# Designing a minibinder against 5-hydroxyisourate hydrolase

The target is 5-hydroxyisourate hydrolase from Pleosporomycetidae.

Target sequence: MSTTETKPPITCHVLDTTVGRPAPSIPVLLTLHNPPPSLSSNPLTFSAQTNSDGRVTSWTPTSPFSASSVENVFQSEEGGEQMWSLRFDTEGYFGGRGVDTFFPEVEVRFRIKECQRGLRGGRREHFHVPVLLGPFGYTTYRGS

Starting binder: METIRVRVSPDHKSVEATYKGRELTPRELPGEPGTRVFFFPFEDLSLALVIDDDGNIHLALNAPGKIVTVEVEVEN

A model of the two together, with the target as the first chain:
Amino acid sequence: MSTTETKPPITCHVLDTTVGRPAPSIPVLLTLHNPPPSLSSNPLTFSAQTNSDGRVTSWTPTSPFSASSVENVFQSEEGGEQMWSLRFDTEGYFGGRGVDTFFPEVEVRFRIKECQRGLRGGRREHFHVPVLLGPFGYTTYRGS
Amino acid sequence: METIRVRVSPDHKSVEATYKGRELTPRELPGEPGTRVFFFPFEDLSLALVIDDDGNIHLALNAPGKIVTVEVEVEN
Repeated sequence: MSTTETKPPITCHVLDTTVGRPAPSIPVLLTLHNPPPSLSSNPLTFSAQTNSDGRVTSWTPTSPFSASSVENVFQSEEGGEQMWSLRFDTEGYFGGRGVDTFFPEVEVRFRIKECQRGLRGGRREHFHVPVLLGPFGYTTYRGS
Repeated sequence: METIRVRVSPDHKSVEATYKGRELTPRELPGEPGTRVFFFPFEDLSLALVIDDDGNIHLALNAPGKIVTVEVEVEN
């Protein structure tokens, strides 16, 4: 186990606003839609579940043949602006609690600029995406 | 018609809310450093209010079957 664990550049958090508690065990899919061609000709996807605190703090590539981590592709010097999305499988969460929901899923699309990745003299930023989740409405924003 | 009125102190350390003439009792939840998260339950209605580390306010309201407005005042 690495002793110098850095958190990934993209994290998220889900709060269940019906009860004011973290929303655990929600499957989350993180997608880089425009990877550099040298890394992949197709979007790169990573998966996780929210933990007991409603957070995702690490990601697993969905392909067993990919050597690319979120960190590796985030700091790639190719490709300029990156287009990312987070997809939260919220129907299962509410369904398991007997709560009807309008949303089969919640998806948040965002961009990360080259200078925000620490390239070309820029300062590397962290991107935290909180979701205040209700069954018929949600709010998301860039945290940090 | 019915309004949840929220008052935020100038230092962002306290938040008060009233609804139907009653003071709502908040529960503060853990958040990121510099972030404050308040949860205001009332019967089948609830309001989550976040003050992020830049001082921006984010709201999520659950008010099934009701027409409710939320007014937020940040005091000087």

All structures and binding effects here are computed estimates that only experiments could confirm.

## The binder's loops and strands

What happens when the binder takes E to L at position 32, D to Q at 53 and H to M at 58? E32 forms a salt bridge with target R55 and lies against H128, D53 grazes target S144, and H58 rests on target Y141.

Result: A large predicted loss, so the starting design remains the reference. No reliable pose emerges. Removing the charge that pairs with R55 may matter, but the substitutions cannot be separated.

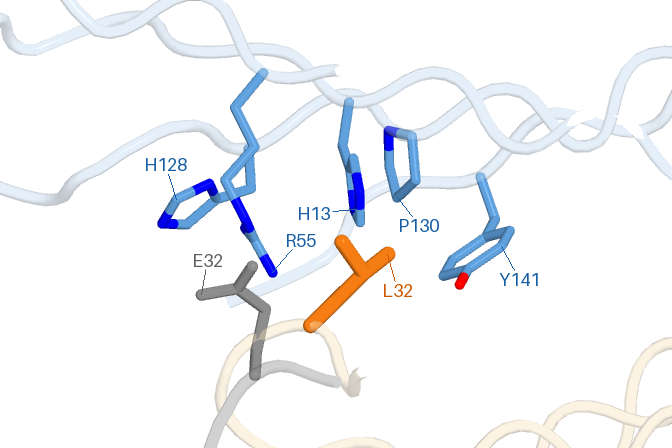
E to L at position 32 near target R55 and H128, with the old side chain gray, the new one orange and target residues blue. Throughout, dashed lines are the polar contacts of just the one model drawn; some don't hold up in repeat predictions, and the text doesn't count them.

How does a variant fare with S to A at position 9, F to W at 39 and A to N at 60? Binder S9 has no lasting target contact. On the strands, F39 covers target T17, V19 and G20, and A60 meets target L132.

Result: The modelled interface improves, and this variant becomes the reference. W39 hydrogen-bonds to the T17 backbone while still covering V19 and G20. N60 keeps L132 and bonds to T17 and the target's G137 backbone, while A9 stays uninvolved. Adding hydrogen bonds while retaining nonpolar contact probably helps, though neither substitution is tested alone.

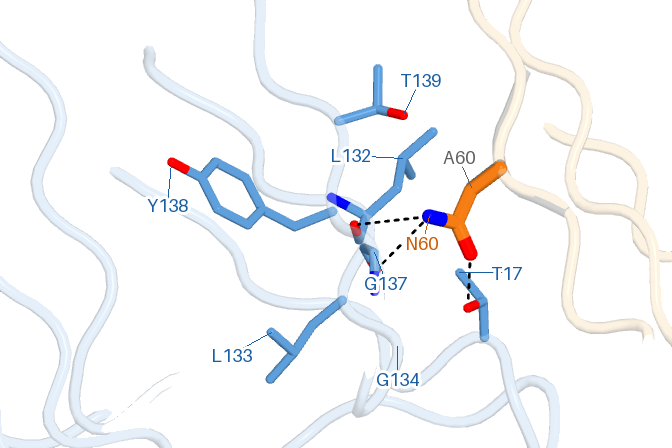
A to N at position 60, with target T17, L132 and G137.

## Around target L15 and L132

What does G to V at position 31 do alone? This binder loop glycine only brushes target R55.

Result: The modelled interface deteriorates, and the reference stands. V31 makes only faint contact with target H13, L15 and R55. Binder A48 leaves target T17, and binder N60 trades its bond to G137 for one to T139, suggesting a small rearrangement with little in return.

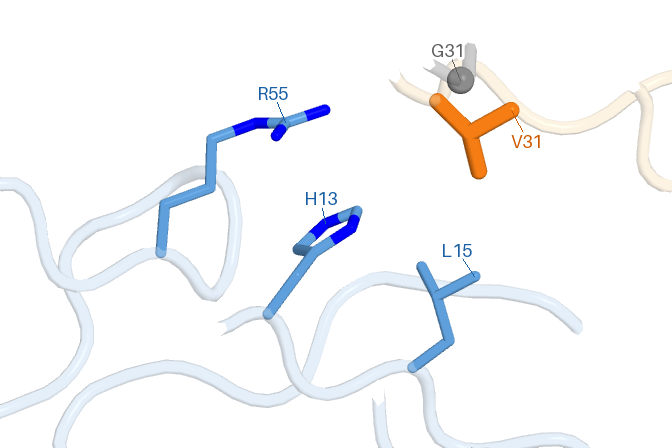
G to V at position 31, with target H13, L15 and R55.

What follows from V to Y at position 37, a binder strand site that just reaches target L15?

Result: The predicted loss is large, and the substitution is dropped. Y37 sits more fully against L15, so the contacts do not explain the outcome. The ring may be too bulky here.

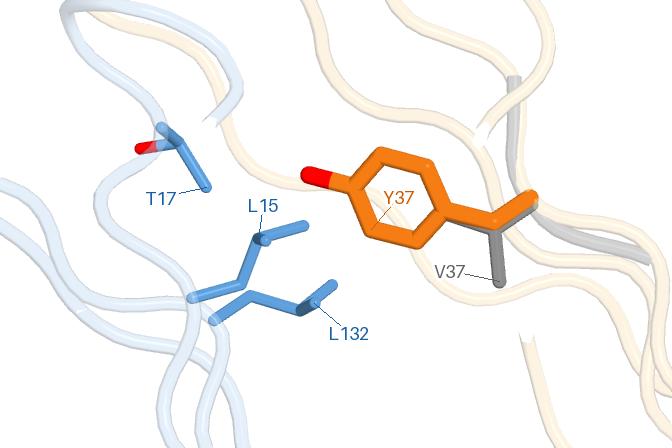
V to Y at position 37, with target L15, T17 and L132.

What if the binder combines P to A at position 10, G to V at 31, V to A at 50 and D to A at 53? P10 has no stable target contact, and G31 and D53 skim target R55 and S144 respectively. V50, on a strand, contacts target L132 and Y141.

Result: A predicted gain, and all four substitutions enter the reference. A50 keeps only Y141, binder D52 now meets that ring too, and binder W39 settles against target T17. Binder E32 loses its salt bridge. A smaller residue 50 may let the surfaces fit better, but credit is uncertain, and V31 alone was unfavorable.

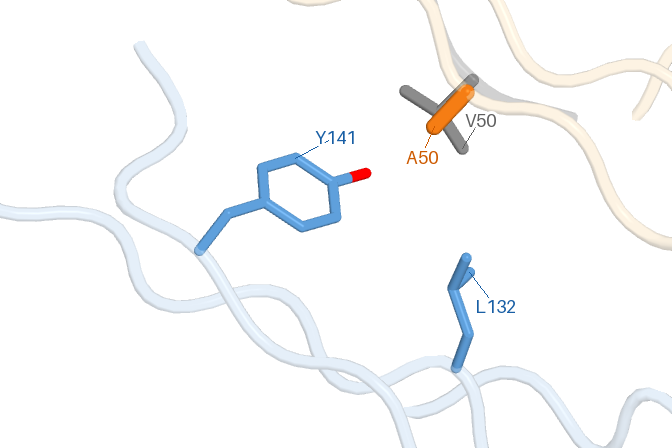
V to A at position 50, with target L132 and Y141.

How does the binder respond to L to I at position 29, E to D at 32, W to R at 39 and A to V at 50? L29 lies against target L15 and G20, and E32 now hydrogen-bonds to target H128. W39 covers target T17, V19 and G20, and A50 meets Y141.

Result: The modelled interface deteriorates sharply, leaving the reference unchanged. The binder has no dependable placement. Putting a charge in place of the broad tryptophan ring is one plausible cause.

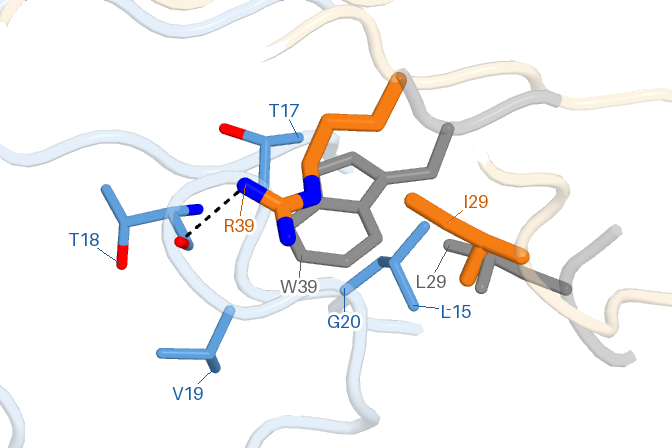
W to R at position 39 and L to I at 29, with target L15, T17, V19 and G20.

## The target's tail and the L15–G20 patch

What is the effect of T to D at position 35? This binder loop threonine makes only glancing contact with S144, at the end of the target chain.

Result: The modelled interface improves, and D35 joins the reference. It lies against target G143 and S144, hydrogen-bonding to the serine's side chain and backbone. Binder E32 also reaches S144 and regains its R55 salt bridge, giving up its hydrogen bond to H128. The short carboxylate, a good hydrogen-bond acceptor, appears to secure the target's tail.

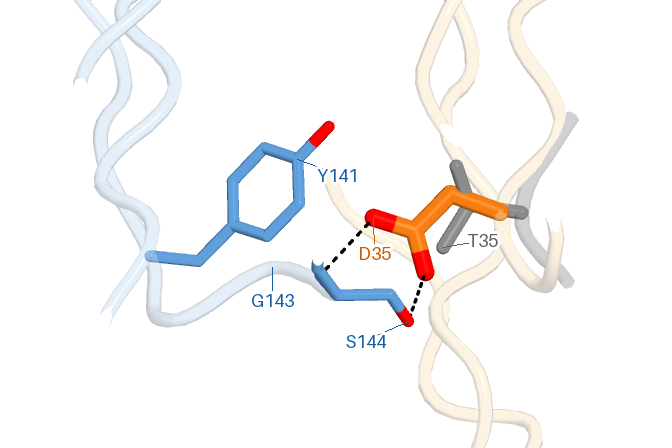
T to D at position 35, with target Y141, G143 and S144.

What about L to G at position 29, the binder loop residue resting on target L15 and G20?

Result: This brings a large predicted loss and is not kept. G29 has no lasting contact, and binder E32 and D35 lose part of their hold on the tail. Leucine probably both covers a nonpolar patch and steadies its loop.

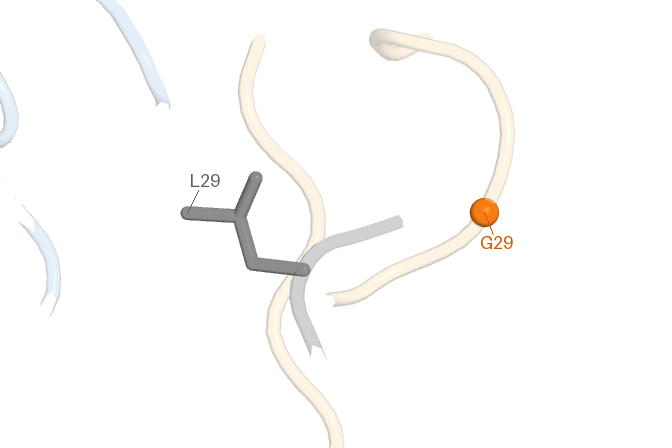
L to G at position 29, with the old binder overlaid on the new pose.

What comes of L to S at position 29, V to F at 37, A to M at 50 and L to H at 59? Binder L29 covers target L15 and G20, and V37 grazes L15 and Y141. A50 meets Y141, while the L59 backbone bonds to target T139.

Result: A predicted loss, so the reference holds. S29 bonds to the G20 backbone, F37 spreads over L15, G20 and target L132, M50 shifts to L132, and H59 keeps the backbone bond. Tail contacts weaken, which may outweigh the additions.

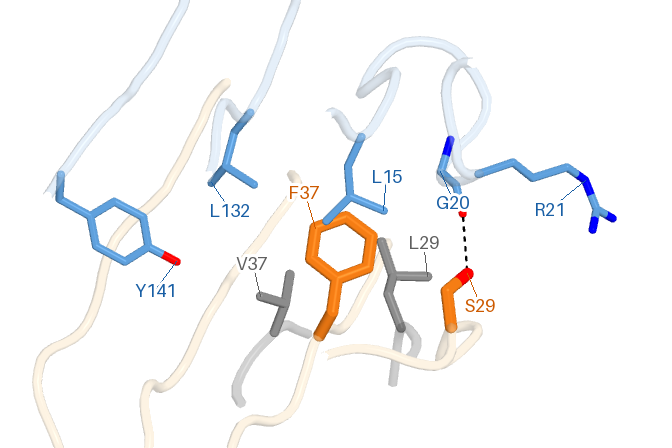
V to F at position 37 and L to S at 29, with target L15, G20 and L132.

## Around target Y141

How does D to F at position 52 fare, on the binder strand beside target Y141?

Result: The modelled interface deteriorates markedly, and D52 stays. F52 still touches Y141, but binder A50 loses that ring and binder D35 loses close contact with target G143 and S144. Despite new contacts elsewhere, the substitution seems to disturb the fit along the tail.

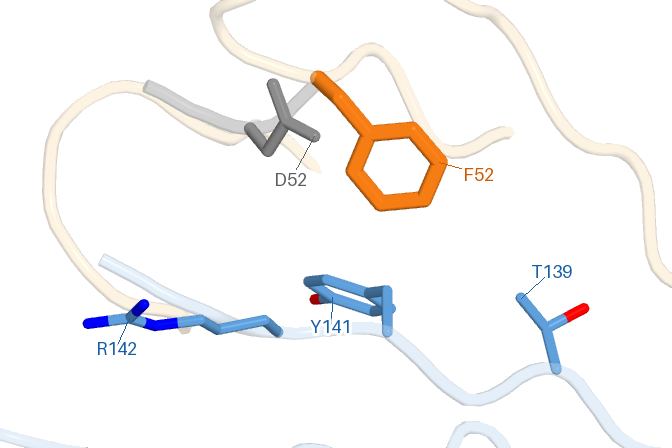
D to F at position 52, with target T139, Y141 and R142.

What happens with L to M at position 29, A to G at 50, D to Q at 52 and N to D at 62? Binder L29 covers target L15 and G20, and A50 and D52 flank Y141. N62 hydrogen-bonds to the side chain and backbone of target T17.

Result: The variant is set aside after a large predicted loss. M29 trades G20 for target P22, G50 keeps only faint contacts, and Q52 adds a bond to the target's R142 backbone. D62 loses the T17 bonds, perhaps because aspartate lacks asparagine's hydrogen-bond donor, though any of the four could contribute.

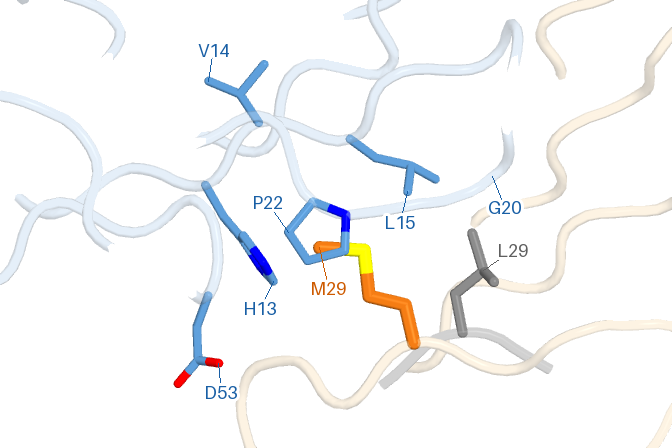
L to M at position 29, with target L15, G20 and P22.

And L to D at position 29, V to P at 37, A to M at 50 and H to R at 58? Binder L29 contacts target L15 and G20, V37 skims L15 and Y141, and both A50 and H58 lean on Y141.

Result: The modelled interface deteriorates greatly, and nothing carries forward. The pose shifts. P37 and M50 reach target L132, D29 and R58 have no stable partners, and binder D35 takes over the R55 salt bridge from E32. Charges replacing residues that covered nonpolar surface, or proline within a strand, could be responsible.

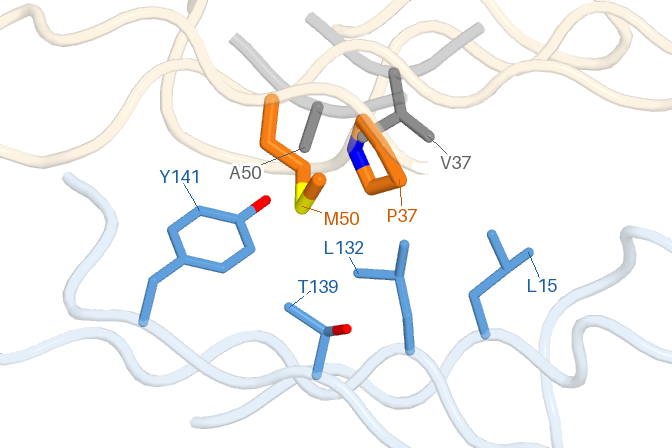
A to M at position 50 and V to P at 37, with target L15, L132, T139 and Y141.

## From target R55 to the T17 loop

What if the binder takes E to D at position 32, D to Q at 35, A to Q at 53 and L to K at 59? E32 pairs with target R55 and touches H128 and S144. D35 holds G143 and S144, A53 brushes S144, and the L59 backbone bonds to target T139.

Result: A predicted loss leaves the reference in place. D32 keeps the salt bridge, K59 keeps the backbone bond, and Q53 bonds to S144. Q35 turns to target Y141, while binder L29 slips off target L15. The new bonds apparently fail to replace what D35 and L29 supplied.

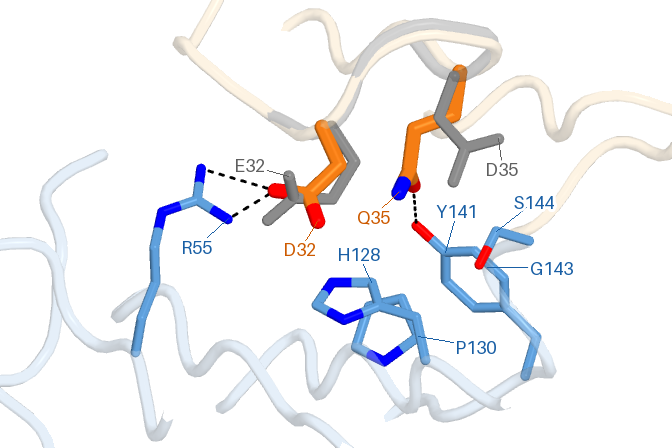
E to D at position 32 and D to Q at 35, with target R55, H128, Y141 and S144.

How do E to G at position 32, A to E at 50 and N to G at 60 work together? Binder E32 engages target R55, H128 and S144, and A50 meets Y141. N60 links target T17, L132 and G137.

Result: The predicted loss is large, so the reference stays. E50 hydrogen-bonds to Y141, but both glycines make only slight contact. Removing two well-connected side chains probably costs more than that bond returns.

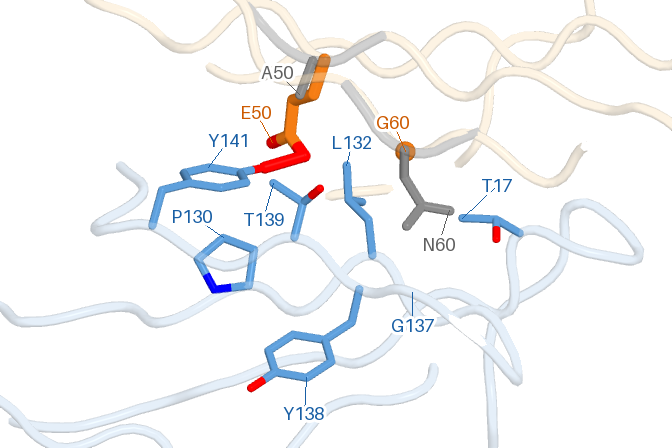
N to G at position 60 and A to E at 50, with target T17, L132, G137 and Y141.

What follows from L to F at position 29, V to L at 31, E to Q at 32 and L to S at 59? Binder L29 covers target L15 and G20, and V31 grazes H13, L15 and R55. E32 pairs with R55, and the L59 backbone bonds to target T139.

Result: The modelled interface deteriorates steeply, and the variant is discarded. F29 extends to target R21, L31 reaches target D53 and the R55 side through a backbone bond, and S59 keeps its own backbone bond. Neutral Q32 bonds to H13 instead of pairing with R55, and binder D35 loosens from target S144. Both shifts may contribute.

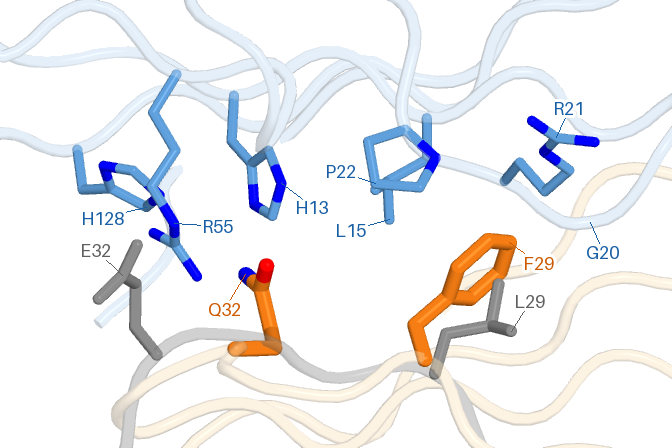
E to Q at position 32 and L to F at 29, with target H13, L15, R21 and R55.

What results from R to M at position 27, P to R at 30, A to G at 48 and D to L at 52? Binder R27 bonds to the backbone of target V19 and G20, despite the nearby positive charge of R21. P30 skims target H13 and R55, A48 touches T17, and D52 meets Y141.

Result: Another large predicted loss, with no change of reference. R30 bonds to R55 through its backbone and L52 keeps Y141, but G48 leaves T17 and M27 only brushes G20. Arginine's hydrogen bonds may be worth more than relief from the repulsion.

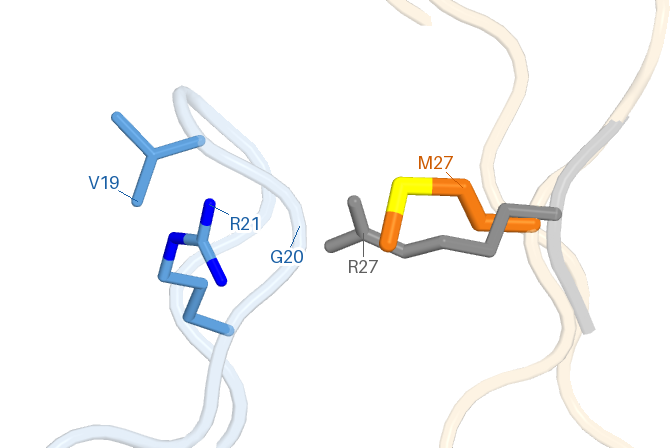
R to M at position 27, with target V19, G20 and R21.

## The target's binding surface

The best design is the reference that acquired D35, combining it with A9, A10, V31, W39, A50, A53 and N60. It shows a large predicted gain over the start and a confidently modelled interface.

Final binder: METIRVRVAADHKSVEATYKGRELTPRELPVEPGDRVFWFPFEDLSLALAIDADGNIHLNLNAPGKIVTVEVEVEN

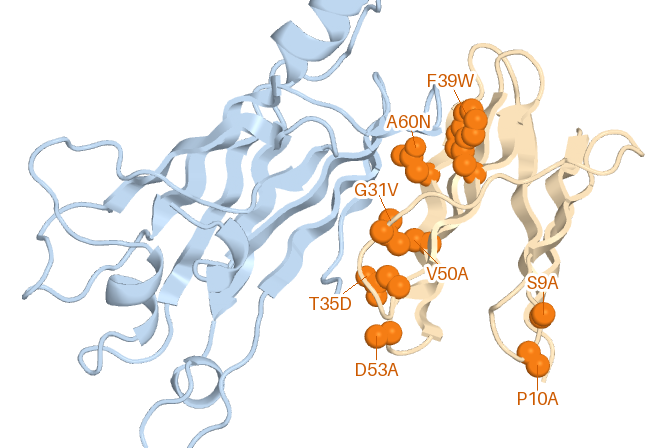
The final complex, with the target pale blue, the binder pale orange and side chains that differ from the start as orange spheres.

Around the target's T17–G20 loop, the predictions favor hydrogen bonding from binder R27, W39, S46, N60 and N62, with nonpolar cover from L29, W39 and A48. At target Y141 they favor a small A50 alongside D52 and H58, while the backbone of binder residue 59 bonds to target T139 with every side chain tried. They also favor acidic residues in the binder loop: E32 for target R55 and H128, and D35 for G143 and S144.

Single substitutions support D35 most directly and argue against glycine at 29, tyrosine at 37 and phenylalanine at 52. Combined variants suggest, less firmly, that a binder should avoid losing the charge at 32 or the hydrogen-bonding side chains at 27, 60 and 62. Added contacts often accompany a predicted loss when existing ones are displaced.